# Nanobody variants against Group-specific protein from Bacillales

Target, Group-specific protein: MNFEKIVNRVTEVIYEREPFLLERFGEQGKEKCREDNHHHMKHLETAYELNQSAFFTDYAVWLAGILNKHGMKTQHLIDNFEIIQAVLADDTDTAEKTEKFNLYLAESIAVLKGEPVKGGV

Starting nanobody, numbered sequentially along the chain: QLQLVESGGGLVQAGGSLRLSCTASGRTGTMGWFRQGPGKEREFVASISWSGDSTYYADSVKGRFTISRDNAKNTLYLQMNSLKSEDTAVYYCAKSEYDFGPSLYYLEDAYDVWGKGTRVTVSS

This is the structural model for those sequences.
């Protein structure tokens, strides 16, 4: 699995869907988006190495909380994760790791959309 | 309750060097250094991810300060070279349970635990 290739493609898809992001935040913002998605991929890898989906779902909930405090909607994170899933689905060269990553993303999206809010801490 | 213990602060002449250390307990992801100078708001200095692959620096310290970590000792370091009077501040160690990138590293809210700080005074 080539994280650089996946992250580059995810970033391009994000900016294709919302072209105003480039106008508002420029190339510096696009590079930040790429780096943030690299960290998403590293957390997916850690969840895979630990064989614990909870590692990624807890990360997603924590991240959504920080983003919300700074005026960013949880839906933006959900959209980002769905784009990662779509890019991974087009990558057919690694089946088991890709399936696990998609499972972790799907579980996290479900938590962000529909589960009761757990107490912080 | 004391999850972060800073050390290494002190008095140093301009142009000199200091190395700050911070020993953490508990789960650690991204760790960082912040500082608060006399009469100023607390500001971001540097951060480093768990693996060390992602490092970020404030523009004012780039090329002079180096952040590093030793995960076997659960210890964060800040090597401060070519010190200037403007670097005079209380330096705070901070940690998060999670790694994160450039959207979050300068945000104090992303860091869950903070040290008490160590004072650095740079004399001219």
């Amino acid at each position: 699995m080539n994280f650089e290739k996946i992250v580059n493609r995810v970033t391009e898809v994000i900016y294709e869907r919302e072209p105003f992001l480039l106008e508002r935040f420029g190339e510096q913002g696009k590079e930040k988006c790429r780096e943030d998605n690299h960290h998403h991929m590293k957390h997916l890898e850690t969840a895979y190495e630990l064989n614990q989906s909870a590692f990624f779902t807890d990360y997603a909930v924590w991240l959504a909380g920080i983003l919300n405090k700074h005026g960013m909607k949880t839906q933006h994170l959900i959209d980002n994760f769905e784009i990662i899933q779509a890019v991974l689905a087009d990558d057919t060269d690694t089946a088991e790791k890709t399936e696990k990553f998609n499972l972790y993303l799907a579980e996290s999206i479900a938590v962000l959309k529909g589960e009761p809010v757990k107490g912080g801490v | 309750q004391l999850q972060l213990v800073e050390s290494g602060g002190g008095l140093v002449q301009a142009g000199g060097s200091l190395r700050l250390s911070c020993t953490a307990s508990g789960r650690t992801g991204t760790m960082g250094w912040f500082r608060q100078g006399p009469g100023k708001e607390r500001e971001f200095v540097a951060s480093i991810s768990w693996s060390g692959d992602s490092t970020y620096y404030a523009d004012s310290v780039k090329g002079r300060f180096t952040i590093s970590r030793d995960n076997a000792k659960n210890t964060l370091y800040l090597q401060m070279n070519s010190l200037k009077s403007e670097d005079t501040a209380v330096y705070y160690c901070a940690k998060s349970e999670y790694d994160f990138g450039p959207s979050l590293y300068y945000l104090e809210d992303a860091y869950d635990v903070w040290g008490k700080g160590t004072r650095v005074t740079v004399s001219s």

All structures and changes in binding are computed predictions, and none has been checked by measurement.

## Round 1: Gly101

Swapping binder glycine 101 to serine seems unfavorable to predicted binding. Glycine only brushes target Asp36 and His39, whereas serine packs against Asp36 and hydrogen-bonds to it. However, binder Pro102 loses its packing on target Lys32, as does binder Leu104 on target Leu63, suggesting that the added side chain displaces the loop.

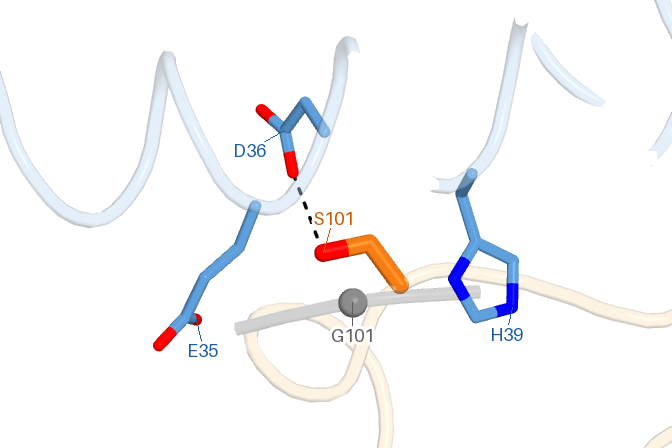
Glycine 101 (gray) to serine (orange), with target Glu35, Asp36 and His39 in blue. These views use one predicted model apiece and draw its polar contacts as dashes; the text counts only contacts that most of the models share.

## Round 2: Ala110

The alanine 110 to glycine variant is predicted to lose affinity relative to the baseline, still the starting design. Both residues graze target Trp62 and Ile66, so the contacts do not explain the loss.

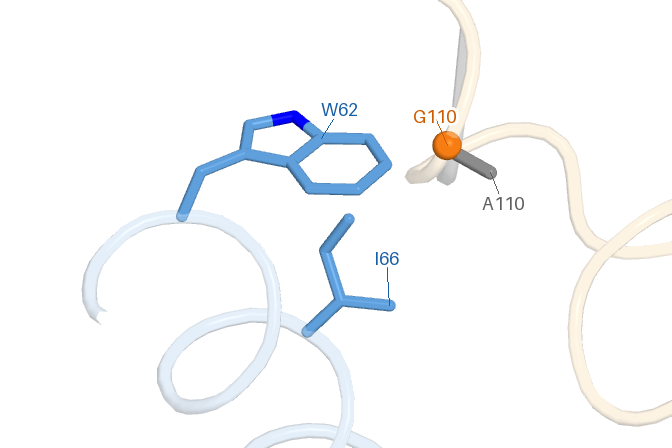
Alanine 110 to glycine, beside target Trp62 and Ile66.

## Round 3: Leu107

Changing binder leucine 107 to asparagine would be expected to compromise binding. Both side chains rest against target His70, and asparagine adds a hydrogen bond to it. That bond may not repay the cost of stripping water from an amide and giving up leucine's nonpolar surface.

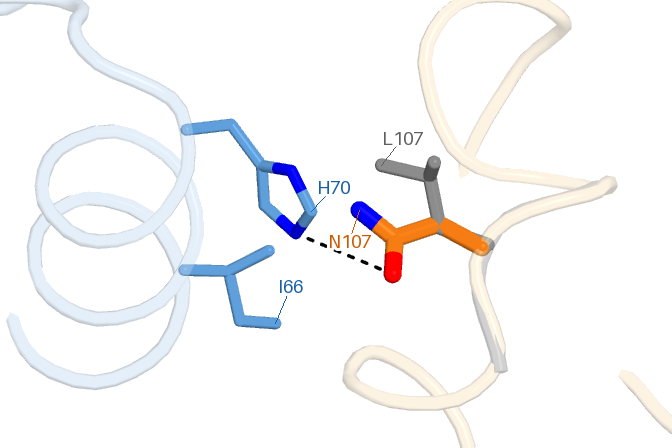
Leucine 107 to asparagine, with target Ile66 and His70.

## Round 4: Tyr98

Placed in the baseline, tyrosine 98 to phenylalanine seems inconsequential for modelled binding. The ring still lies against target Tyr59 and Trp62 and now also meets Asp58, so the hydroxyl appears dispensable. The baseline keeps tyrosine.

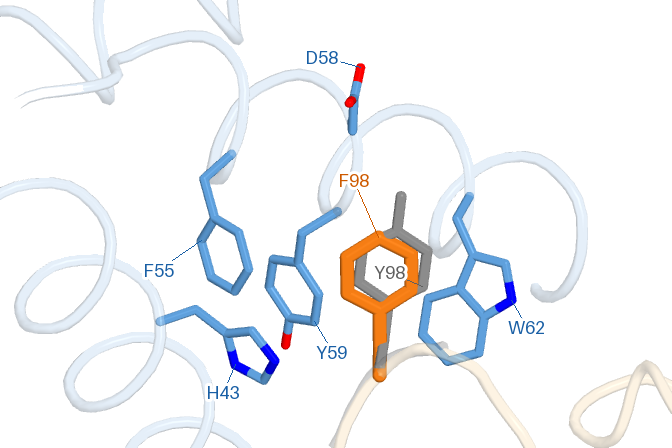
Tyrosine 98 to phenylalanine, near target Asp58, Tyr59 and Trp62.

## Round 5: Tyr56

The tyrosine 56 to arginine variant is predicted to gain affinity and becomes the baseline. A hydrogen bond to target Glu35 gives way to a salt bridge, and binder Ser54 gains its own hydrogen bond to that glutamate. Pairing the carboxylate with a positive charge plausibly accounts for the gain.

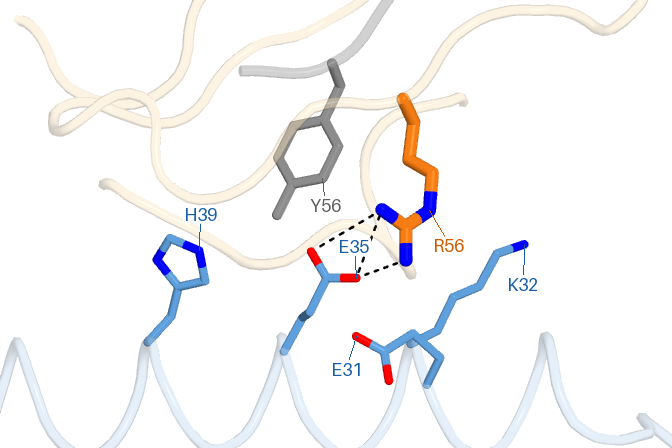
Tyrosine 56 to arginine, with target Glu31, Lys32, Glu35 and His39.

## Round 6: Ser49

If binder serine 49 were changed to tyrosine, predicted binding would be severely compromised. Serine makes only glancing contact with target His39, and the variant cannot be placed reliably on the target. There may be no room for an aromatic ring here.

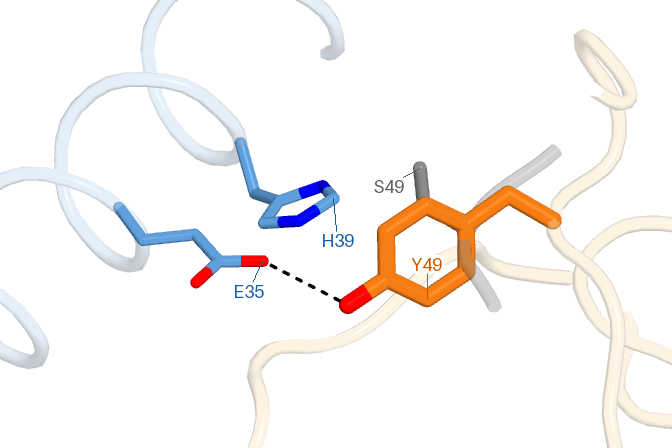
Serine 49 to tyrosine, near target Glu35 and His39.

## Round 7: Ser51

Serine 51 to isoleucine in the baseline appears unfavorable to computed binding. Serine hydrogen-bonds to target Lys42, which isoleucine hardly touches, and the bond from binder Ser54 to target Glu35 also disappears. A small polar group probably suits the neighboring lysine better than a branched hydrocarbon does.

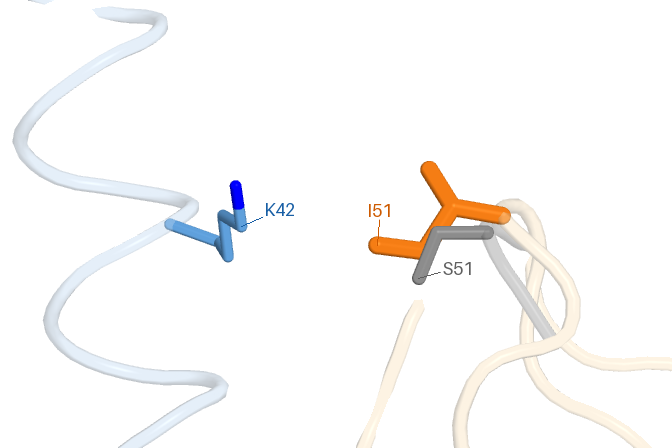
Serine 51 to isoleucine, beside target Lys42.

## Round 8: Glu97

The glutamate 97 to proline variant is expected to keep about the baseline's affinity and is not carried forward. Glutamate has no lasting target contact, while proline leans on target Trp62. Binder Tyr98 gains packing against target His43, but binder Ser54 loses its bond to target Glu35, so the changes may cancel.

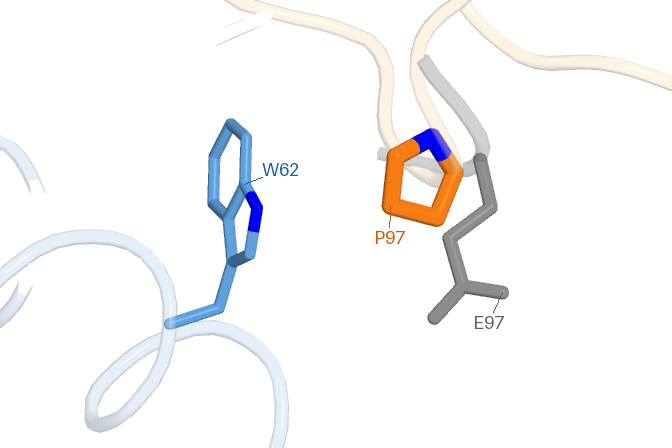
Glutamate 97 to proline, beside target Trp62.

## Round 9: Asp109

Swapping binder aspartate 109 to isoleucine would be expected to improve binding, and it joins Arg56 in the baseline. Aspartate hydrogen-bonds to target His70, whereas isoleucine nestles against target Ile66, Lys69 and His70. Binder Tyr106 picks up a hydrogen bond to that histidine. This stretch of helix seems to reward nonpolar packing while its histidine still has a polar partner.

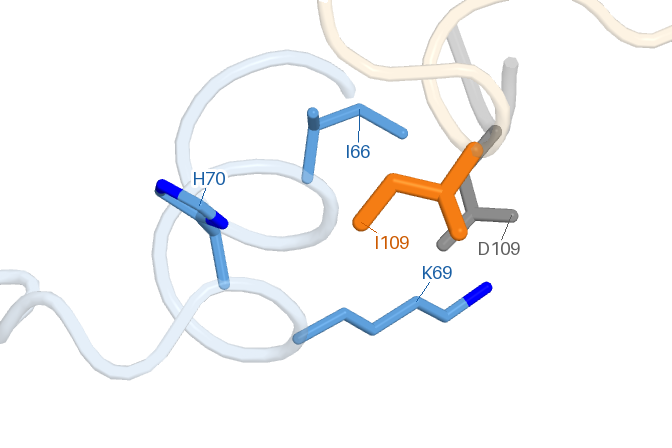
Aspartate 109 to isoleucine, with target Ile66, Lys69 and His70.

## Round 10: Pro102

In the new baseline, proline 102 to alanine seems highly unfavorable to predicted binding. Proline sits against target Lys32 and Glu35, and with alanine no dependable complex emerges. The ring may supply both packing surface and a backbone restraint that shapes the loop.

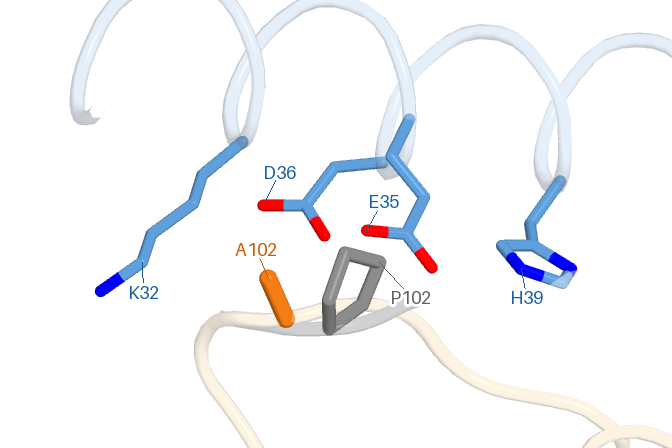
Proline 102 to alanine, with target Lys32, Glu35, Asp36 and His39.

## Round 11: Thr30

The threonine 30 to serine variant is predicted to lose a great deal of affinity. Its placement on the target is uncertain, yet threonine has no steady target contact to lose, so the contacts offer no explanation. A role in the nanobody's own structure is possible.

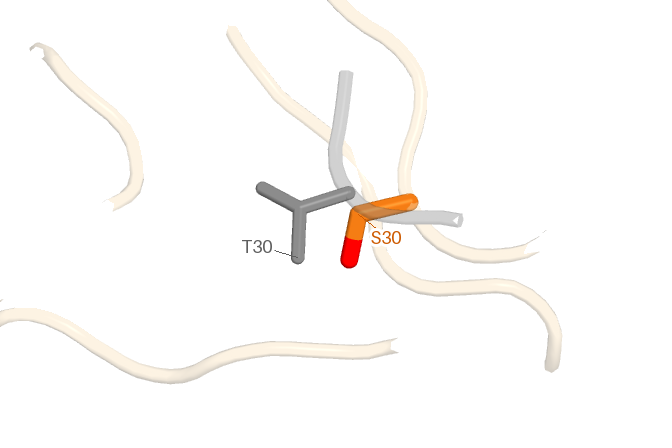
Threonine 30 to serine, with no target residue close enough to draw.

## Round 12: Ala110

If binder alanine 110 were changed to methionine, modelled binding would suffer badly. Alanine lightly touches target Trp62 and Ile66, and the methionine variant finds no convincing bound position. Since glycine also fares worse, the site may favor a methyl group while lacking room for a long side chain.

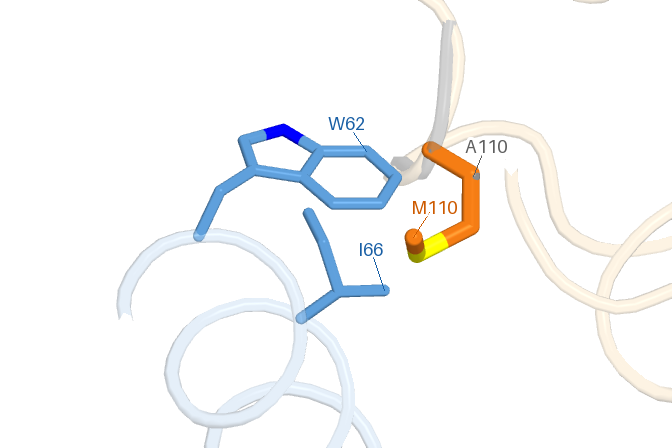
Alanine 110 to methionine, laid onto the earlier design's pose, with target Trp62 and Ile66.

## Round 13: Tyr98

Tyrosine 98 to leucine in the baseline looks strongly unfavorable to computed binding. Tyrosine packs against target Tyr59 and Trp62, while leucine leaves the binding mode unresolved. Given that phenylalanine is tolerated, this aromatic patch seems to need a flat ring, with hydrophobicity alone falling short.

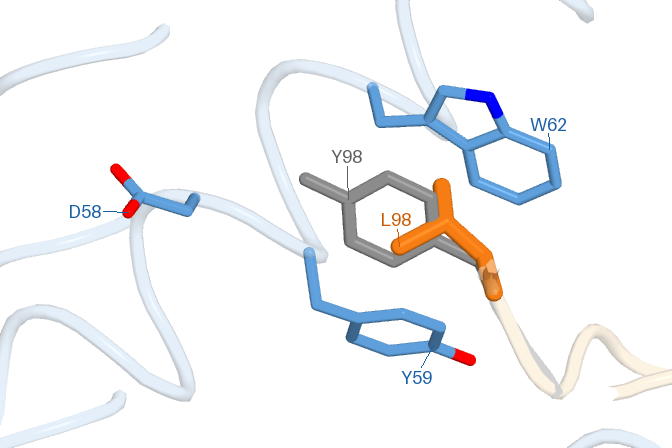
Tyrosine 98 to leucine, laid onto the earlier design's pose, with target Asp58, Tyr59 and Trp62.

## Round 14: Ser96

The serine 96 to aspartate variant is expected to lose affinity sharply. Serine just reaches target Trp62, and the variant yields no trustworthy complex. A larger, charged group may be hard to accommodate next to the indole ring.

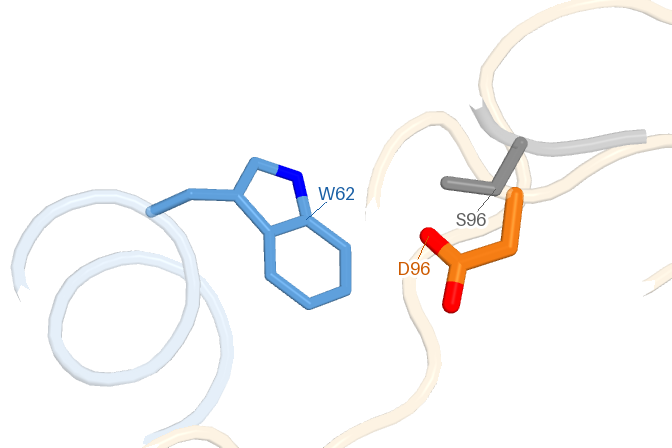
Serine 96 to aspartate, laid onto the earlier design's pose, with target Trp62.

## Round 15: Gly101

If glycine 101 to serine were repeated in the baseline carrying Arg56 and Ile109, predicted binding would be heavily compromised. Serine again replaces glycine's faint contacts with packing and a hydrogen bond at target Asp36. This time binder Ser103 loses its backbone bond to that aspartate, and binder Ser54 loses its bonds to target Glu35 and His39. The local gain apparently disrupts the wider polar network.

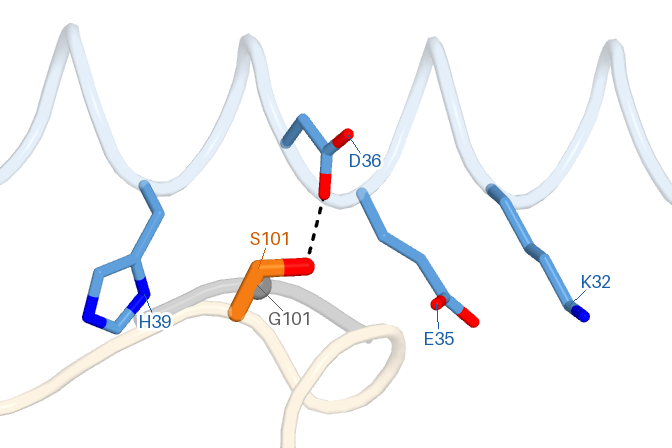
Glycine 101 to serine, with target Lys32, Glu35, Asp36 and His39.

## Round 16: Ser96

Serine 96 to threonine in the baseline seems very unfavorable to modelled binding. Serine only skims target Trp62, yet with threonine the binder has no well-defined position on the target. Threonine is neutral and keeps a hydroxyl, so extra bulk is a plausible cause shared with aspartate.

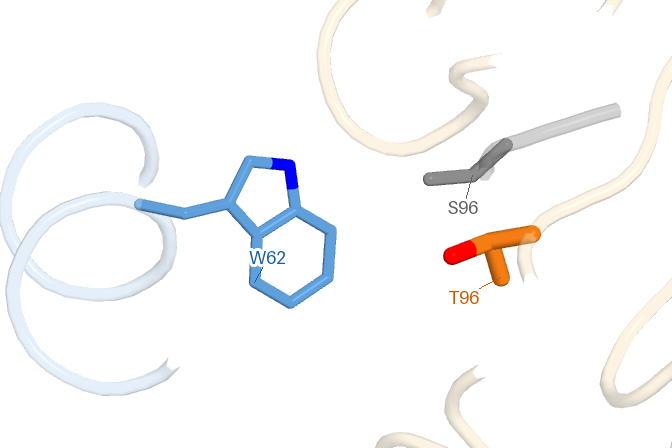
Serine 96 to threonine, beside target Trp62.

## Round 17: Arg56

The arginine 56 to glutamate variant is predicted to gain affinity and becomes the baseline. Arginine's salt bridge to target Glu35 is replaced by packing and a salt bridge with target Lys32, although binder Leu104 loses its packing on target Ile66. The helix presents opposite charges about a turn apart, which may explain why both arginine and glutamate improve on tyrosine. The added packing could be what favors glutamate.

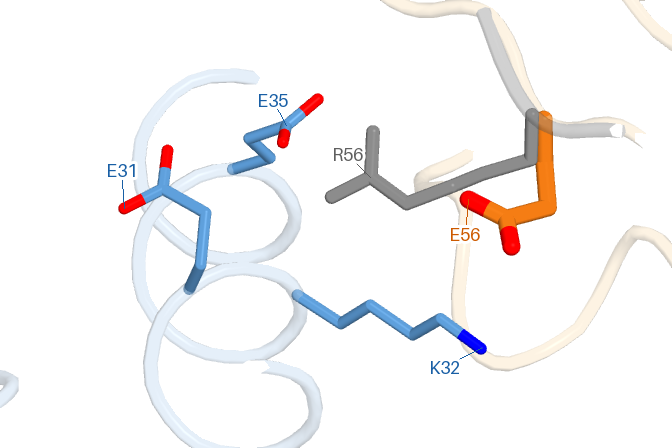
Arginine 56 to glutamate, with target Glu31, Lys32 and Glu35.

## The final design

The best design overall carries tyrosine 56 to glutamate and aspartate 109 to isoleucine. Its predicted binding is far better than that of the start, and its interface is modelled with confidence.

Final sequence: QLQLVESGGGLVQAGGSLRLSCTASGRTGTMGWFRQGPGKEREFVASISWSGDSTEYADSVKGRFTISRDNAKNTLYLQMNSLKSEDTAVYYCAKSEYDFGPSLYYLEIAYDVWGKGTRVTVSS

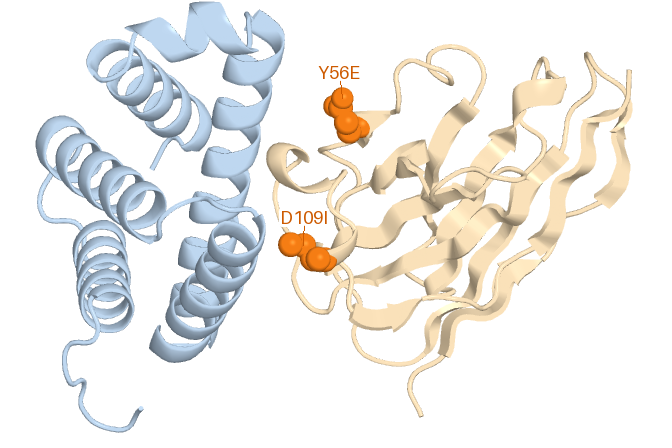
The final complex, with the target pale blue, the binder pale orange and the side chains that differ from the start as orange spheres.

## What this target wants from a binder

Along the target's polar helical stretch from Lys32 to His43, the predictions favor matched charges and hydrogen bonds. Binder position 56 does best with a charged side chain, especially glutamate paired with target Lys32. Binder Ser54 bonds to target Glu35 and His39, binder Ser103 to target Asp36, and the backbone of binder Asp99 to target His43. The ring of binder Pro102 packs against the same stretch.

From target Asp58 to His70, they favor aromatic and aliphatic packing. The binder does best with an aromatic ring at 98 against target Tyr59 and Trp62, with its own Phe100 also on that tryptophan. Nonpolar Leu107 and Ile109 on the binder cover the area around target His70, while binder Tyr106 supplies the hydrogen bond.

The predictions argue against adding bulk at binder Ser49, Ser51, Ser96 or Gly101, shrinking or enlarging Ala110, and trimming Thr30 or Pro102. A residue with little target contact is not necessarily free to change, and a new hydrogen bond may not be worth the nonpolar surface or neighboring contacts it costs.